# Substitutions in an antibody Fv designed against a bacterial nucleotidyl transferase domain

The target was a bacterial protein containing a polymerase nucleotidyl transferase domain. Its site comprised a helix bearing aromatic and charged side chains, together with neighbouring strands and loops.

Target sequence: MKTTQTLILEYLSDKKSEFGQKYYINKFGLFGSFARNEQTKNSDIDIIYILEKGKKITYFELFELEKILEKRFNRKIELINFKYLNPIIKYKSLKDIIYV

Starting Fv: VH: DVQLQESGPSLVKPSQTLSLTCSVTGDYISSKLWSWIRKFPGNRLEYMGYVMASGDTDYNPSLKSRISITRDTSKNQYYLDLNSVTTEDTATYYCANINRGYWGQGTLVTVSA VL: DIVLTQSPATLSVTPGNSVSLSCRASQSIEDFLHWYQQKSHESPRLLIKYANMLESGIPSRFRGRGRGTRFRLSINSVETEDFGMYFCQQVYGNPSTFGGGTKLEIK

The two are predicted to dock like this:
Amino acid sequence: MKTTQTLILEYLSDKKSEFGQKYYINKFGLFGSFARNEQTKNSDIDIIYILEKGKKITYFELFELEKILEKRFNRKIELINFKYLNPIIKYKSLKDIIYV
Amino acid sequence: DVQLQESGPSLVKPSQTLSLTCSVTGDYISSKLWSWIRKFPGNRLEYMGYVMASGDTDYNPSLKSRISITRDTSKNQYYLDLNSVTTEDTATYYCANINRGYWGQGTLVTVSA
Amino acid sequence: DIVLTQSPATLSVTPGNSVSLSCRASQSIEDFLHWYQQKSHESPRLLIKYANMLESGIPSRFRGRGRGTRFRLSINSVETEDFGMYFCQQVYGNPSTFGGGTKLEIK
């Protein structure tokens, strides 16, 4: 099955409550080539996350979440903590991000 | 393409601090983990520890009293400091983002009087 | 620490034949195991993530299997560029640990 922007957003929306409760993630956003509909056959899926204020995500939790997503979409996932994204990239990305 | 490059001294005297820099180029990456791994003579690999973009760290317990891993997100660099080295710390040191499969070329550090 | 035991230490094979390399964990690590290839004077190259996920750009002749404590890396129809060292790594426990390696060499 071909991975599309719609399939990614539907899955993240369906899992938002579960992942939010388990990993303390307040918001997910799709960005990069999939957010712009410029993806190729081999494009990574770039996902930003925003944690609940004062919460942390552990090493194991990040690897577990990455594994779940990579197995679901059969391609590389880049999970990016939005708080620590380079300011120039963050500004550039704001118009492209699709939040769920 | 993403590239990681280790830099620092190739020779360190016993009891000194080994300090290395990993420079990341080729993409503006905010990643989960930035690791240091070393390979001893005889092909034994040891995971030393990691730092997240947040600054959170965790270290191999065998090194915990001597190791510090830090980062500078504005320079897209992260660092290894290993205190009180001995000849047993002679190894090739790699910086890596293990889940993305990014590894530096490695830098041999010899600890010798 | 979680100990990973790789066997055999050395595996000799004629190109065109298939091989299977083993990695055994001292406790369950679910599927949190990576496989690497390392040739002389090169950095490790990630082949397989999470026991069975083939990395982009890695030939389909490489296949990973396993869950729990027993894992295998299979190479179907070995090619000359496949010779070198192979390591497994667990990313389940802290610290992460590596196996001692298997040397794949020409028979």
């Amino acid at each position: 099955m071909k991975t599309t922007q719609t399939l990614i957003l539907e899955y993240l929306s369906d899992k938002k409550s579960e992942f939010g409760q388990k990993y303390y993630i307040n918001k997910f956003g799709l960005f990069g080539s999939f957010a712009r509909n410029e993806q190729t056959k081999n494009s990574d899926i770039d996902i930003i996350y925003i944690l609940e204020k004062g919460k942390k995500i552990t090493y194991f939790e990040l690897f577990e979440l990455e594994k779940i997503l990579e197995k679901r979409f059969n391609r590389k996932i880049e999970l990016i903590n939005f708080k620590y994204l380079n300011p120039i990239i963050k500004y550039k990305s704001l118009k492209d991000i699709i939040y769920v | 393409d993403v590239q990681l490059q280790e830099s620092g001294p190739s020779l360190v005297k016993p009891s000194q601090t080994l300090s290395l820099t990993c420079s990341v180029t080729g993409d503006y990456i905010s990643s989960k983990l930035w690791s240091w791994i070393r390979k001893f003579p005889g092909n034994r690999l040891e995971y030393m520890g990691y730092v997240m973009a947040s600054g959170d760290t965790d270290y191999n317990p065998s090194l915990k009293s001597r190791i510090s891993i830090t980062r500078d997100t504005s320079k897209n660099q992260y660092y290894l400091d290993l205190n009180s080295v001995t000849t047993e710390d002679t190894a090739t040191y790699y910086c890596a983002n293990i889940n993305r499969g990014y590894w530096g070329q490695g830098t041999l550090v010899t600890v010798s009087a | 620490d979680i100990v990973l035991t790789q066997s055999p230490a050395t595996l000799s094979v004629t190109p065109g034949n298939s091989v299977s390399l083993s990695c055994r964990a001292s406790q369950s690590i679910e599927d949190f195991l990576h496989w690497y290839q390392q040739k002389s004077h090169e950095s490790p190259r990630l082949l397989i993530k999470y026991a069975n996920m083939l990395e982009s750009g890695i030939p389909s002749r490489f296949r990973g299997r396993g869950r729990g404590t027993r894992f295998r890396l299979s190479i179907n129809s070995v090619e000359t560029e496949d010779f070198g060292m192979y390591f497994c790594q667990q990313v389940y426990g802290n610290p992460s640990t590596f196996g001692g390696g298997t040397k794949l060499e020409i028979k």

All structures and binding effects were computed, not measured. Binder residues carry the prefix H: (heavy chain) or L: (light chain), target residues carry none, and numbering is sequential along each chain.

## 1. L:Tyr92

L:Tyrosine 92, which lay against Phe60 from CDR-L3, was changed to lysine. With this substitution, binding was expected to increase relative to the starting design, and the mutant became the running best. Lysine kept the Phe60 contact, presumably through its aliphatic stem. The contacts did not explain the gain.

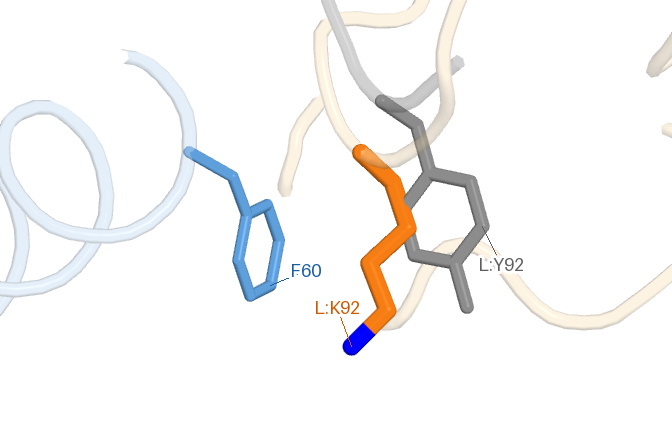
L:Tyrosine 92 to lysine beside Phe60, with the old side chain gray, the new one orange and the target's residues blue. Throughout, dashed lines are the polar contacts of just the one model drawn; the text goes by what most predictions agree on, which may be fewer bonds.

## 2. H:Tyr28 and H:Asn99

This mutant combined H:tyrosine 28 to lysine with H:asparagine 99 to tyrosine. H:Tyr28 had rested on Asn86 and Ile89, while H:Asn99 touched Phe63 and hydrogen-bonded to Glu66. The mutant was predicted to underperform the running best by a wide margin. H:Lys28 only grazed Asn86, and H:Tyr99 met Leu62, Phe63 and Glu66 without the hydrogen bond. Either loss may have outweighed the added packing.

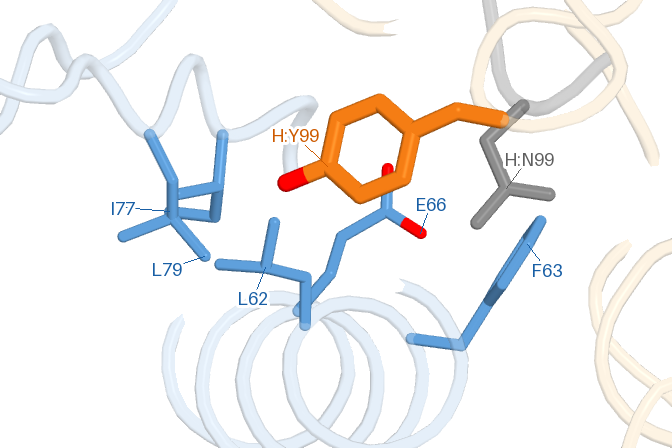
H:Asparagine 99 to tyrosine among Leu62, Phe63 and Glu66.

## 3. L:Met53

L:Methionine 53 in CDR-L2, which lay across Glu70 and Lys71, was changed to aspartate. Relative to the running best, this made the modelled interaction weaker. Aspartate formed a salt bridge with Lys71, but an exposed ion pair probably could not repay the lost packing.

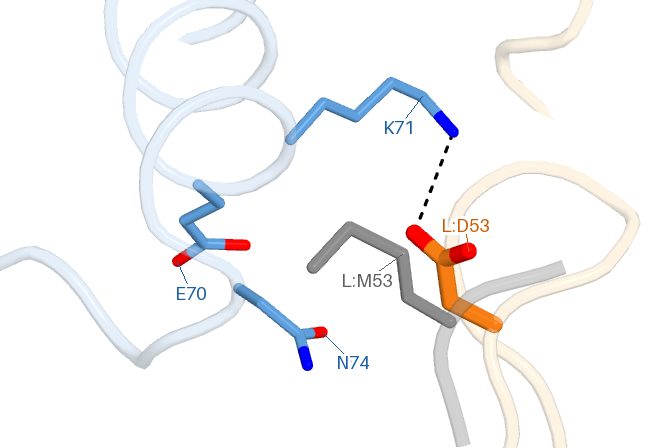
L:Methionine 53 to aspartate near Glu70, Lys71 and Asn74.

## 4. H:Ala53 and H:Ser54

H:Alanine 53 to aspartate and H:serine 54 to asparagine altered adjacent CDR-H2 residues, both touching Tyr84. Predicted binding went up against the running best, and both substitutions were carried forward. Both new residues stayed on Tyr84, while H:Ser30 lost its hydrogen bond to that residue's backbone. The contacts offered no clear cause, and neither substitution could be credited alone.

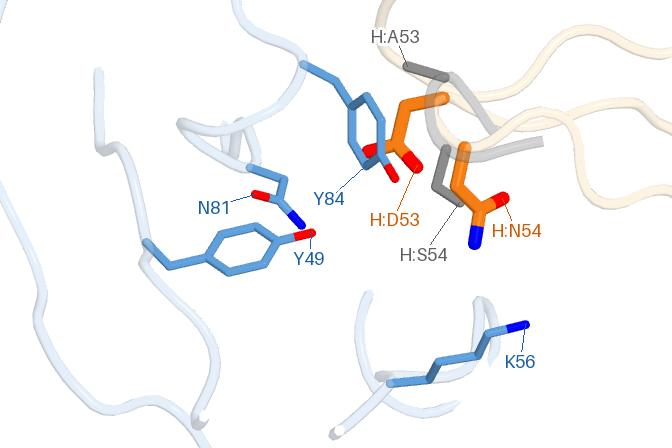
H:Alanine 53 to aspartate and H:serine 54 to asparagine, with Tyr49, Lys56, Asn81 and Tyr84.

## 5. H:Asn54

The newly introduced H:asparagine 54, in contact with Tyr84, was changed to tryptophan. Binding was then expected to decrease sharply relative to the running best. Tryptophan still reached Tyr84, but the binder shifted and H:Tyr28 left Asn86 and Ile89. The indole was probably too bulky for the original arrangement.

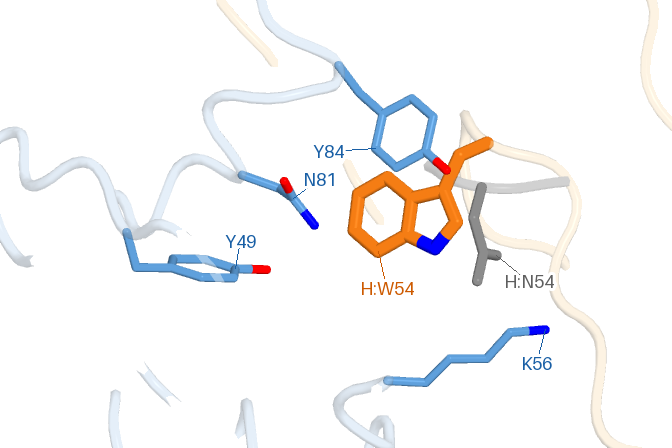
H:Asparagine 54 to tryptophan, with Tyr49, Lys56, Asn81 and Tyr84.

## 6. L:Met53 and L:Gly93

L:Methionine 53 to threonine was paired with L:glycine 93 to methionine. The former residue had covered Glu70 and Lys71, and the latter had brushed Phe60. This binder was predicted to underperform the running best. L:Thr53 scarcely reached Lys71, and L:Met93 added little at Phe60. Lost packing at L:53 was a plausible cause, as in mutant 3.

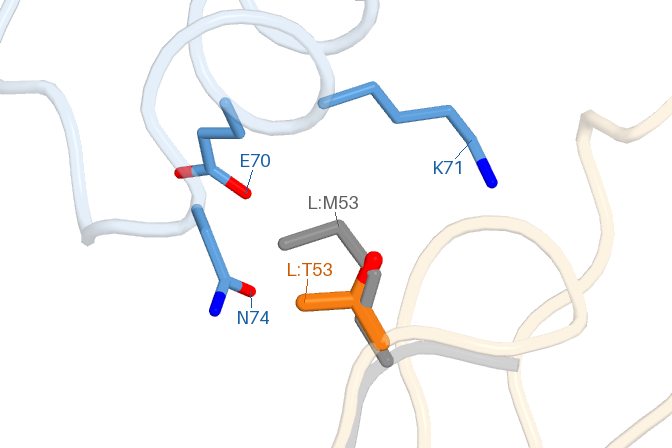
L:Methionine 53 to threonine near Glu70, Lys71 and Asn74.

## 7. H:Asp53 and L:Phe32

H:Aspartate 53, against Tyr84, was changed to glycine, and L:phenylalanine 32, against Glu64 and Lys67, to leucine. Together they made the computed interaction far weaker than that of the running best. The binder could not be placed reliably. A looser CDR-H2 or the missing aromatic face might have been responsible.

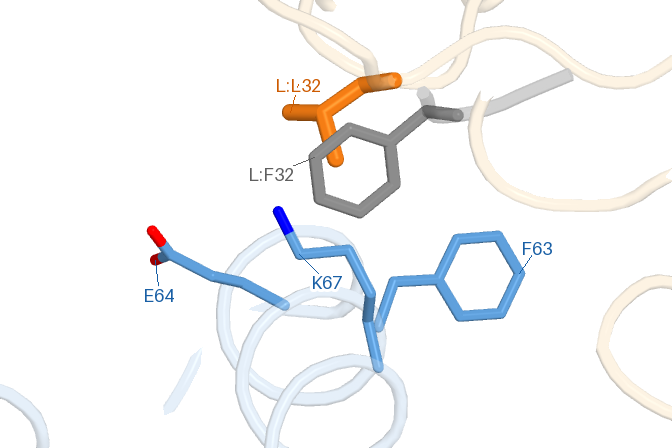
L:Phenylalanine 32 to leucine, with Phe63, Glu64 and Lys67.

## 8. H:Arg100 and L:Gly93

H:Arginine 100 in CDR-H3, salt-bridged to Asp44, was changed to leucine, and L:glycine 93, at the edge of Phe60, to serine. Modelled binding went down against the running best. H:Leu100 found no stable partner, the bridge from L:Glu55 to Lys76 disappeared, and L:Ser93 remained peripheral. Removal of the arginine's charge seemed the likelier cause, though it was not isolated.

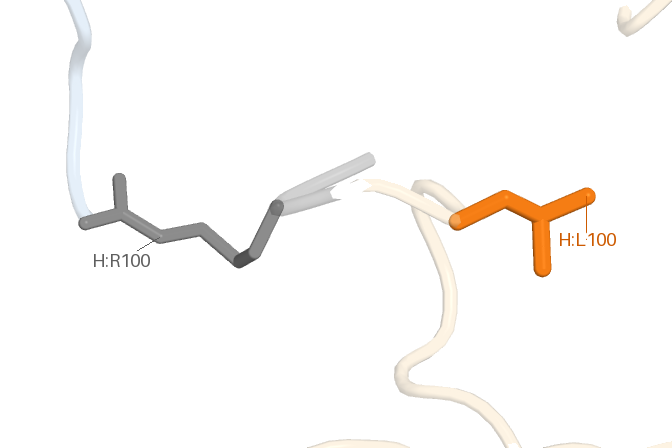
H:Arginine 100 to leucine, with the old binder overlaid on the new pose and no target residue near enough to draw.

## 9. H:Tyr28 and H:Asp53

H:Tyrosine 28, on Asn86 and Ile89, and H:aspartate 53, on Tyr84, were both changed to histidine. With this pair, binding was expected to fall far below that of the running best. H:His28 hydrogen-bonded to Asn86 but lost Ile89, while H:His53 touched Asn81 and Tyr84. The hydrophobic Ile89 contact, also absent in mutants 2 and 5, may have mattered more than these additions.

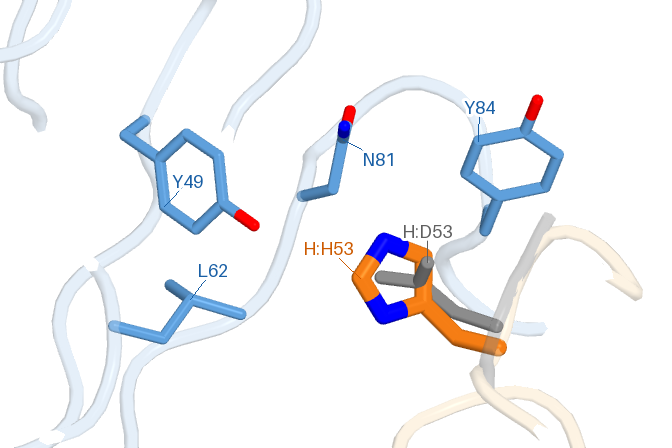
H:Aspartate 53 to histidine, with Tyr49, Leu62, Asn81 and Tyr84.

## 10. H:Leu33 and H:Asn99

This mutant combined H:leucine 33 to asparagine with H:asparagine 99 to glutamine. H:Leu33 had leaned on Tyr59, and H:Asn99 had contacted Phe63 and Glu66, hydrogen-bonding to the latter. The mutant was predicted to outbind the running best by a large margin and replaced it.

Both positions kept their packing partners, although the Glu66 hydrogen bond was lost. Elsewhere in CDR-H1, H:Ser31 gained hydrogen bonds to the backbone of Tyr84 and Asn86, and H:Ser35 bonded to Tyr59. The pair may thus have seated this loop better, but their contributions could not be separated.

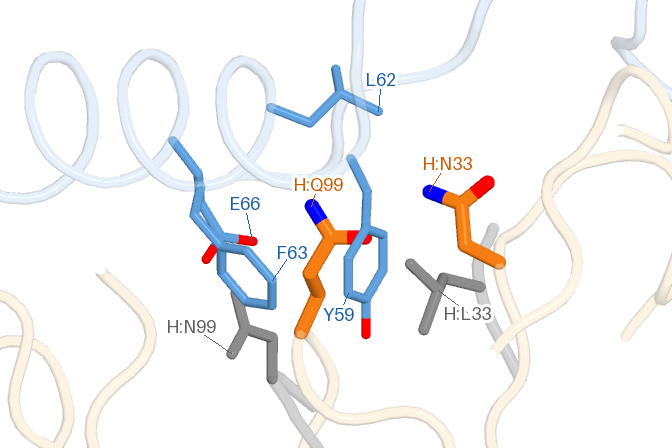
H:Asparagine 99 to glutamine and H:leucine 33 to asparagine, with Tyr59, Leu62, Phe63 and Glu66.

## 11. L:Tyr50

L:Tyrosine 50 in CDR-L2 was changed to leucine. It had lain against Glu66 and Lys67 and hydrogen-bonded to Glu66 and the Phe63 backbone, while its own backbone bonded to Lys71. Relative to the running best, the predicted interaction became much weaker. Leucine retained only the Lys67 contact, and H:Ser31 lost its hydrogen bonds. Hydrophobic bulk apparently could not replace a ring that delivered a hydroxyl to the helix.

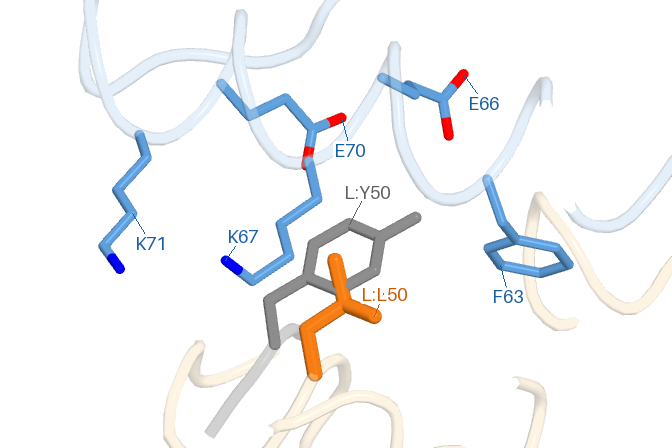
L:Tyrosine 50 to leucine, with Phe63, Glu66, Lys67 and Lys71.

## 12. H:Ser35 and L:Tyr50

H:Serine 35, hydrogen-bonded to Tyr59, was changed to histidine, and L:tyrosine 50, bonded to Phe63, Glu66 and Lys71, to glutamate. Computed binding dropped steeply against the running best. H:His35 touched Tyr59 without bonding to it. L:Glu50 formed a salt bridge with Lys67 but sat near Glu70, so repulsion may have compounded the loss of hydrogen bonds.

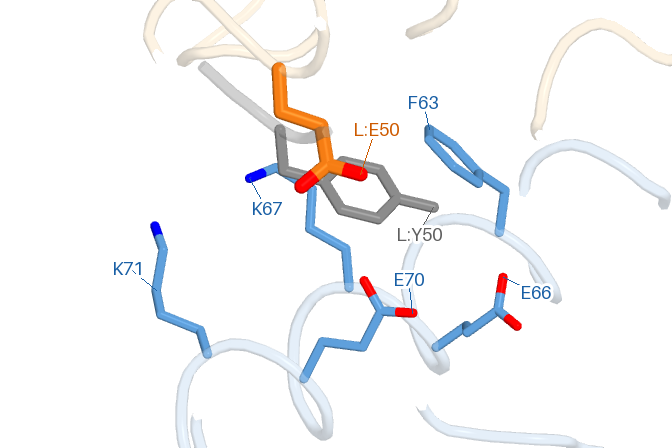
L:Tyrosine 50 to glutamate, with Phe63, Glu66, Lys67 and Glu70.

## 13. L:Ser96

L:Serine 96 in CDR-L3, in marginal contact with Phe60, was changed to asparagine. Binding was expected to stay about level with the running best, which was retained. Asparagine only skimmed Tyr59 and Phe60, suggesting that neither side chain contributed much.

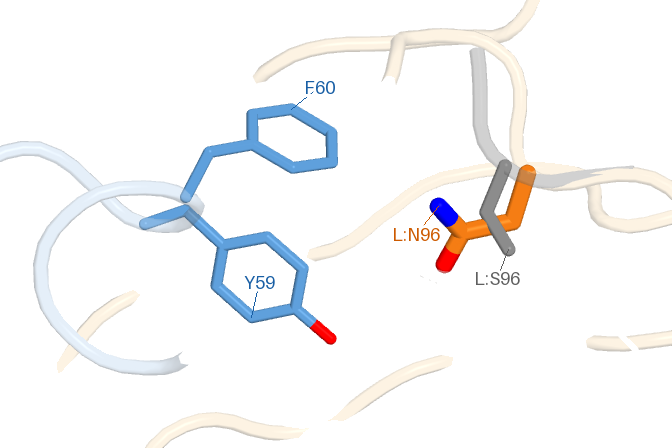
L:Serine 96 to asparagine near Tyr59 and Phe60.

## 14. H:Asp53 and L:Lys49

H:Aspartate 53 to asparagine accompanied L:lysine 49 to tyrosine. The aspartate had touched Tyr84, and the framework lysine had formed salt bridges with Glu66 and Glu70. This binder was predicted to underperform the running best severely. H:Asn53 stayed on Tyr84, whereas L:Tyr49 settled against Glu70 and Lys76. Leaving the glutamates without that positive partner was the likelier cause, although both substitutions could have contributed.

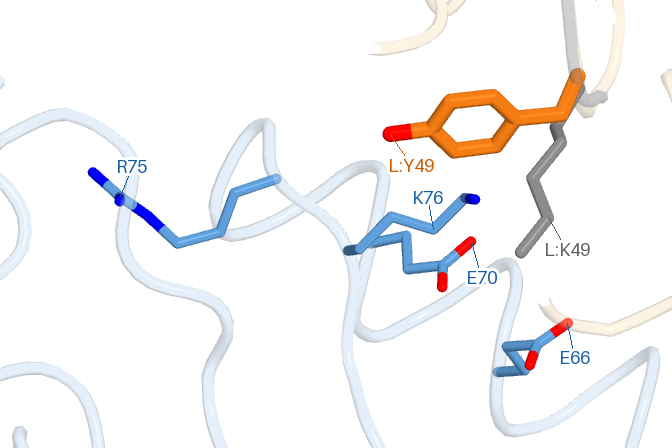
L:Lysine 49 to tyrosine, with Glu66, Glu70, Arg75 and Lys76.

## 15. H:Arg100 and L:Phe32

H:Arginine 100, which engaged Asp44, Lys76 and the Ile77 backbone, was changed to asparagine, and L:phenylalanine 32, on Glu64 and Lys67, to glutamate. These substitutions made the modelled interaction far weaker than that of the running best. No dependable arrangement emerged, so new contacts could not be assigned. Losing the Asp44 salt bridge or bringing a carboxylate toward Glu64 could each have been costly.

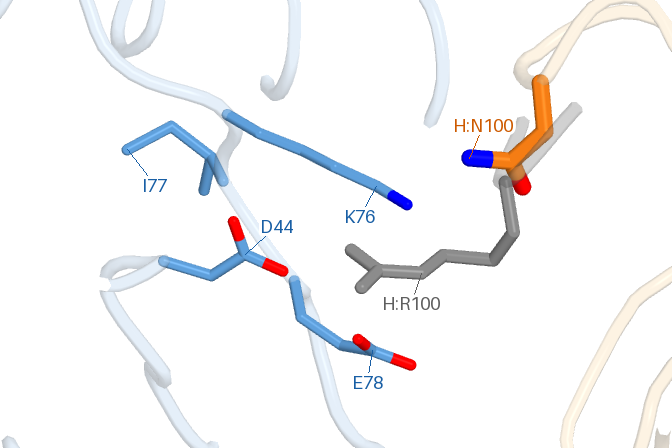
H:Arginine 100 to asparagine, with Asp44, Lys76, Ile77 and Glu78.

## 16. H:Asn54

H:Asparagine 54, still against Tyr84, was changed to phenylalanine. Predicted binding went far down compared with the running best. The ring contacted Lys56 and Tyr84, but H:Ser31 and H:Ser35 lost their hydrogen bonds to the target. As with tryptophan, a large aromatic residue here appeared to disturb CDR-H1.

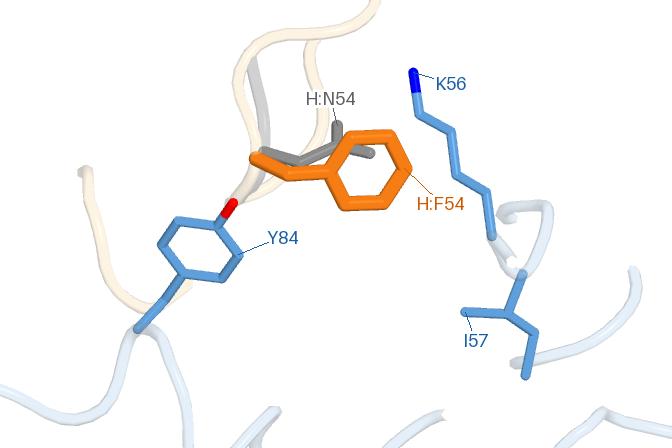
H:Asparagine 54 to phenylalanine near Lys56, Ile57 and Tyr84.

## 17. L:Tyr50

L:Tyrosine 50, in contact with Phe63, Glu66, Lys67 and Lys71, was changed to arginine. Binding was expected to decrease greatly relative to the running best, and the binder's placement became uncertain. Taken with leucine and glutamate, this suggested that the position depended on tyrosine's shape and hydroxyl, for which neither charge compensated.

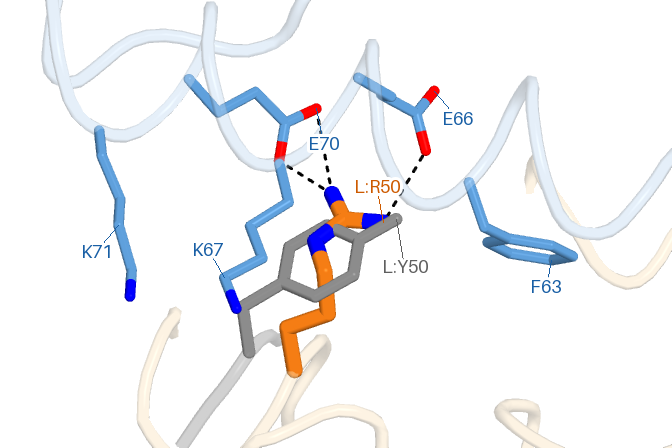
L:Tyrosine 50 to arginine, with Phe63, Glu66, Lys67, Glu70 and Lys71.

## 18. H:Ser31

H:Serine 31, hydrogen-bonded to the backbone of Tyr84 and Asn86, was changed to asparagine. The mutant was predicted to roughly match the running best and was not adopted. Asparagine kept the Asn86 bond and exchanged the Tyr84 bond for packing against Leu85, apparently an even trade.

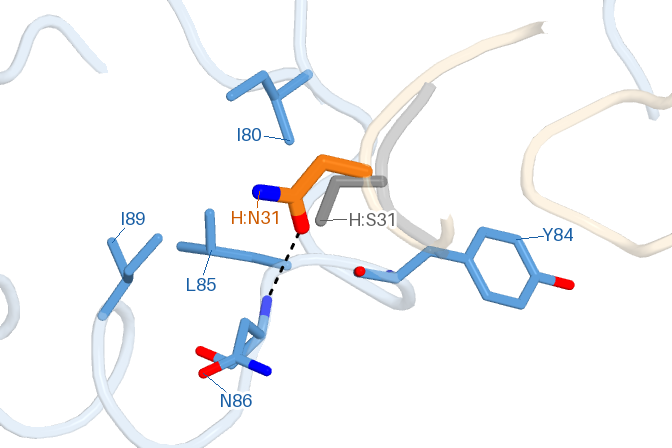
H:Serine 31 to asparagine, with Tyr84, Leu85 and Asn86.

## Best design and interface preferences

Mutant 10 was the best design overall, with predicted binding far stronger than at the start and a confidently modelled interface. It carried L:tyrosine 92 to lysine, H:alanine 53 to aspartate, H:serine 54 to asparagine, H:leucine 33 to asparagine and H:asparagine 99 to glutamine.

Final Fv: VH: DVQLQESGPSLVKPSQTLSLTCSVTGDYISSKNWSWIRKFPGNRLEYMGYVMDNGDTDYNPSLKSRISITRDTSKNQYYLDLNSVTTEDTATYYCANIQRGYWGQGTLVTVSA VL: DIVLTQSPATLSVTPGNSVSLSCRASQSIEDFLHWYQQKSHESPRLLIKYANMLESGIPSRFRGRGRGTRFRLSINSVETEDFGMYFCQQVKGNPSTFGGGTKLEIK

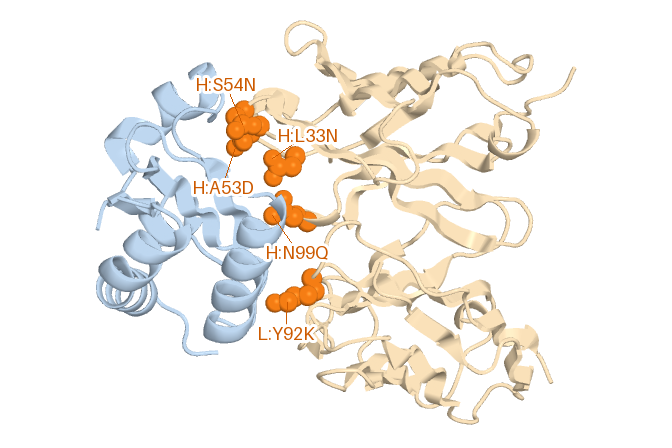
The final complex, with the target pale blue, the binder pale orange and side chains that differ from the start as orange spheres.

Along the target helix, the predictions favored tyrosine at L:50 for combined packing and hydrogen bonding, and the long, nonpolar methionine at L:53 over Glu70 and Lys71. They also favored positive residues facing target carboxylates (L:Lys49 at Glu66 and Glu70, H:Arg100 at Asp44) and the aromatic rings of L:Phe32 and H:Tyr28, although these positions were changed only in double mutants.

Around Tyr59, Phe63 and Tyr84, the predictions favored modestly sized polar residues: H:Asn33 with H:Gln99, and H:Asp53 with H:Asn54. Hydrogen bonds from CDR-H1 accompanied the best predicted binding, with serine or asparagine serving about equally at H:31.

The changes to avoid, on these predictions, were large aromatics at H:54, short polar residues at L:53 and replacement of L:Tyr50. A new salt bridge or extra packing generally did not compensate for dislodging CDR-H1 or giving up established contacts on the helix.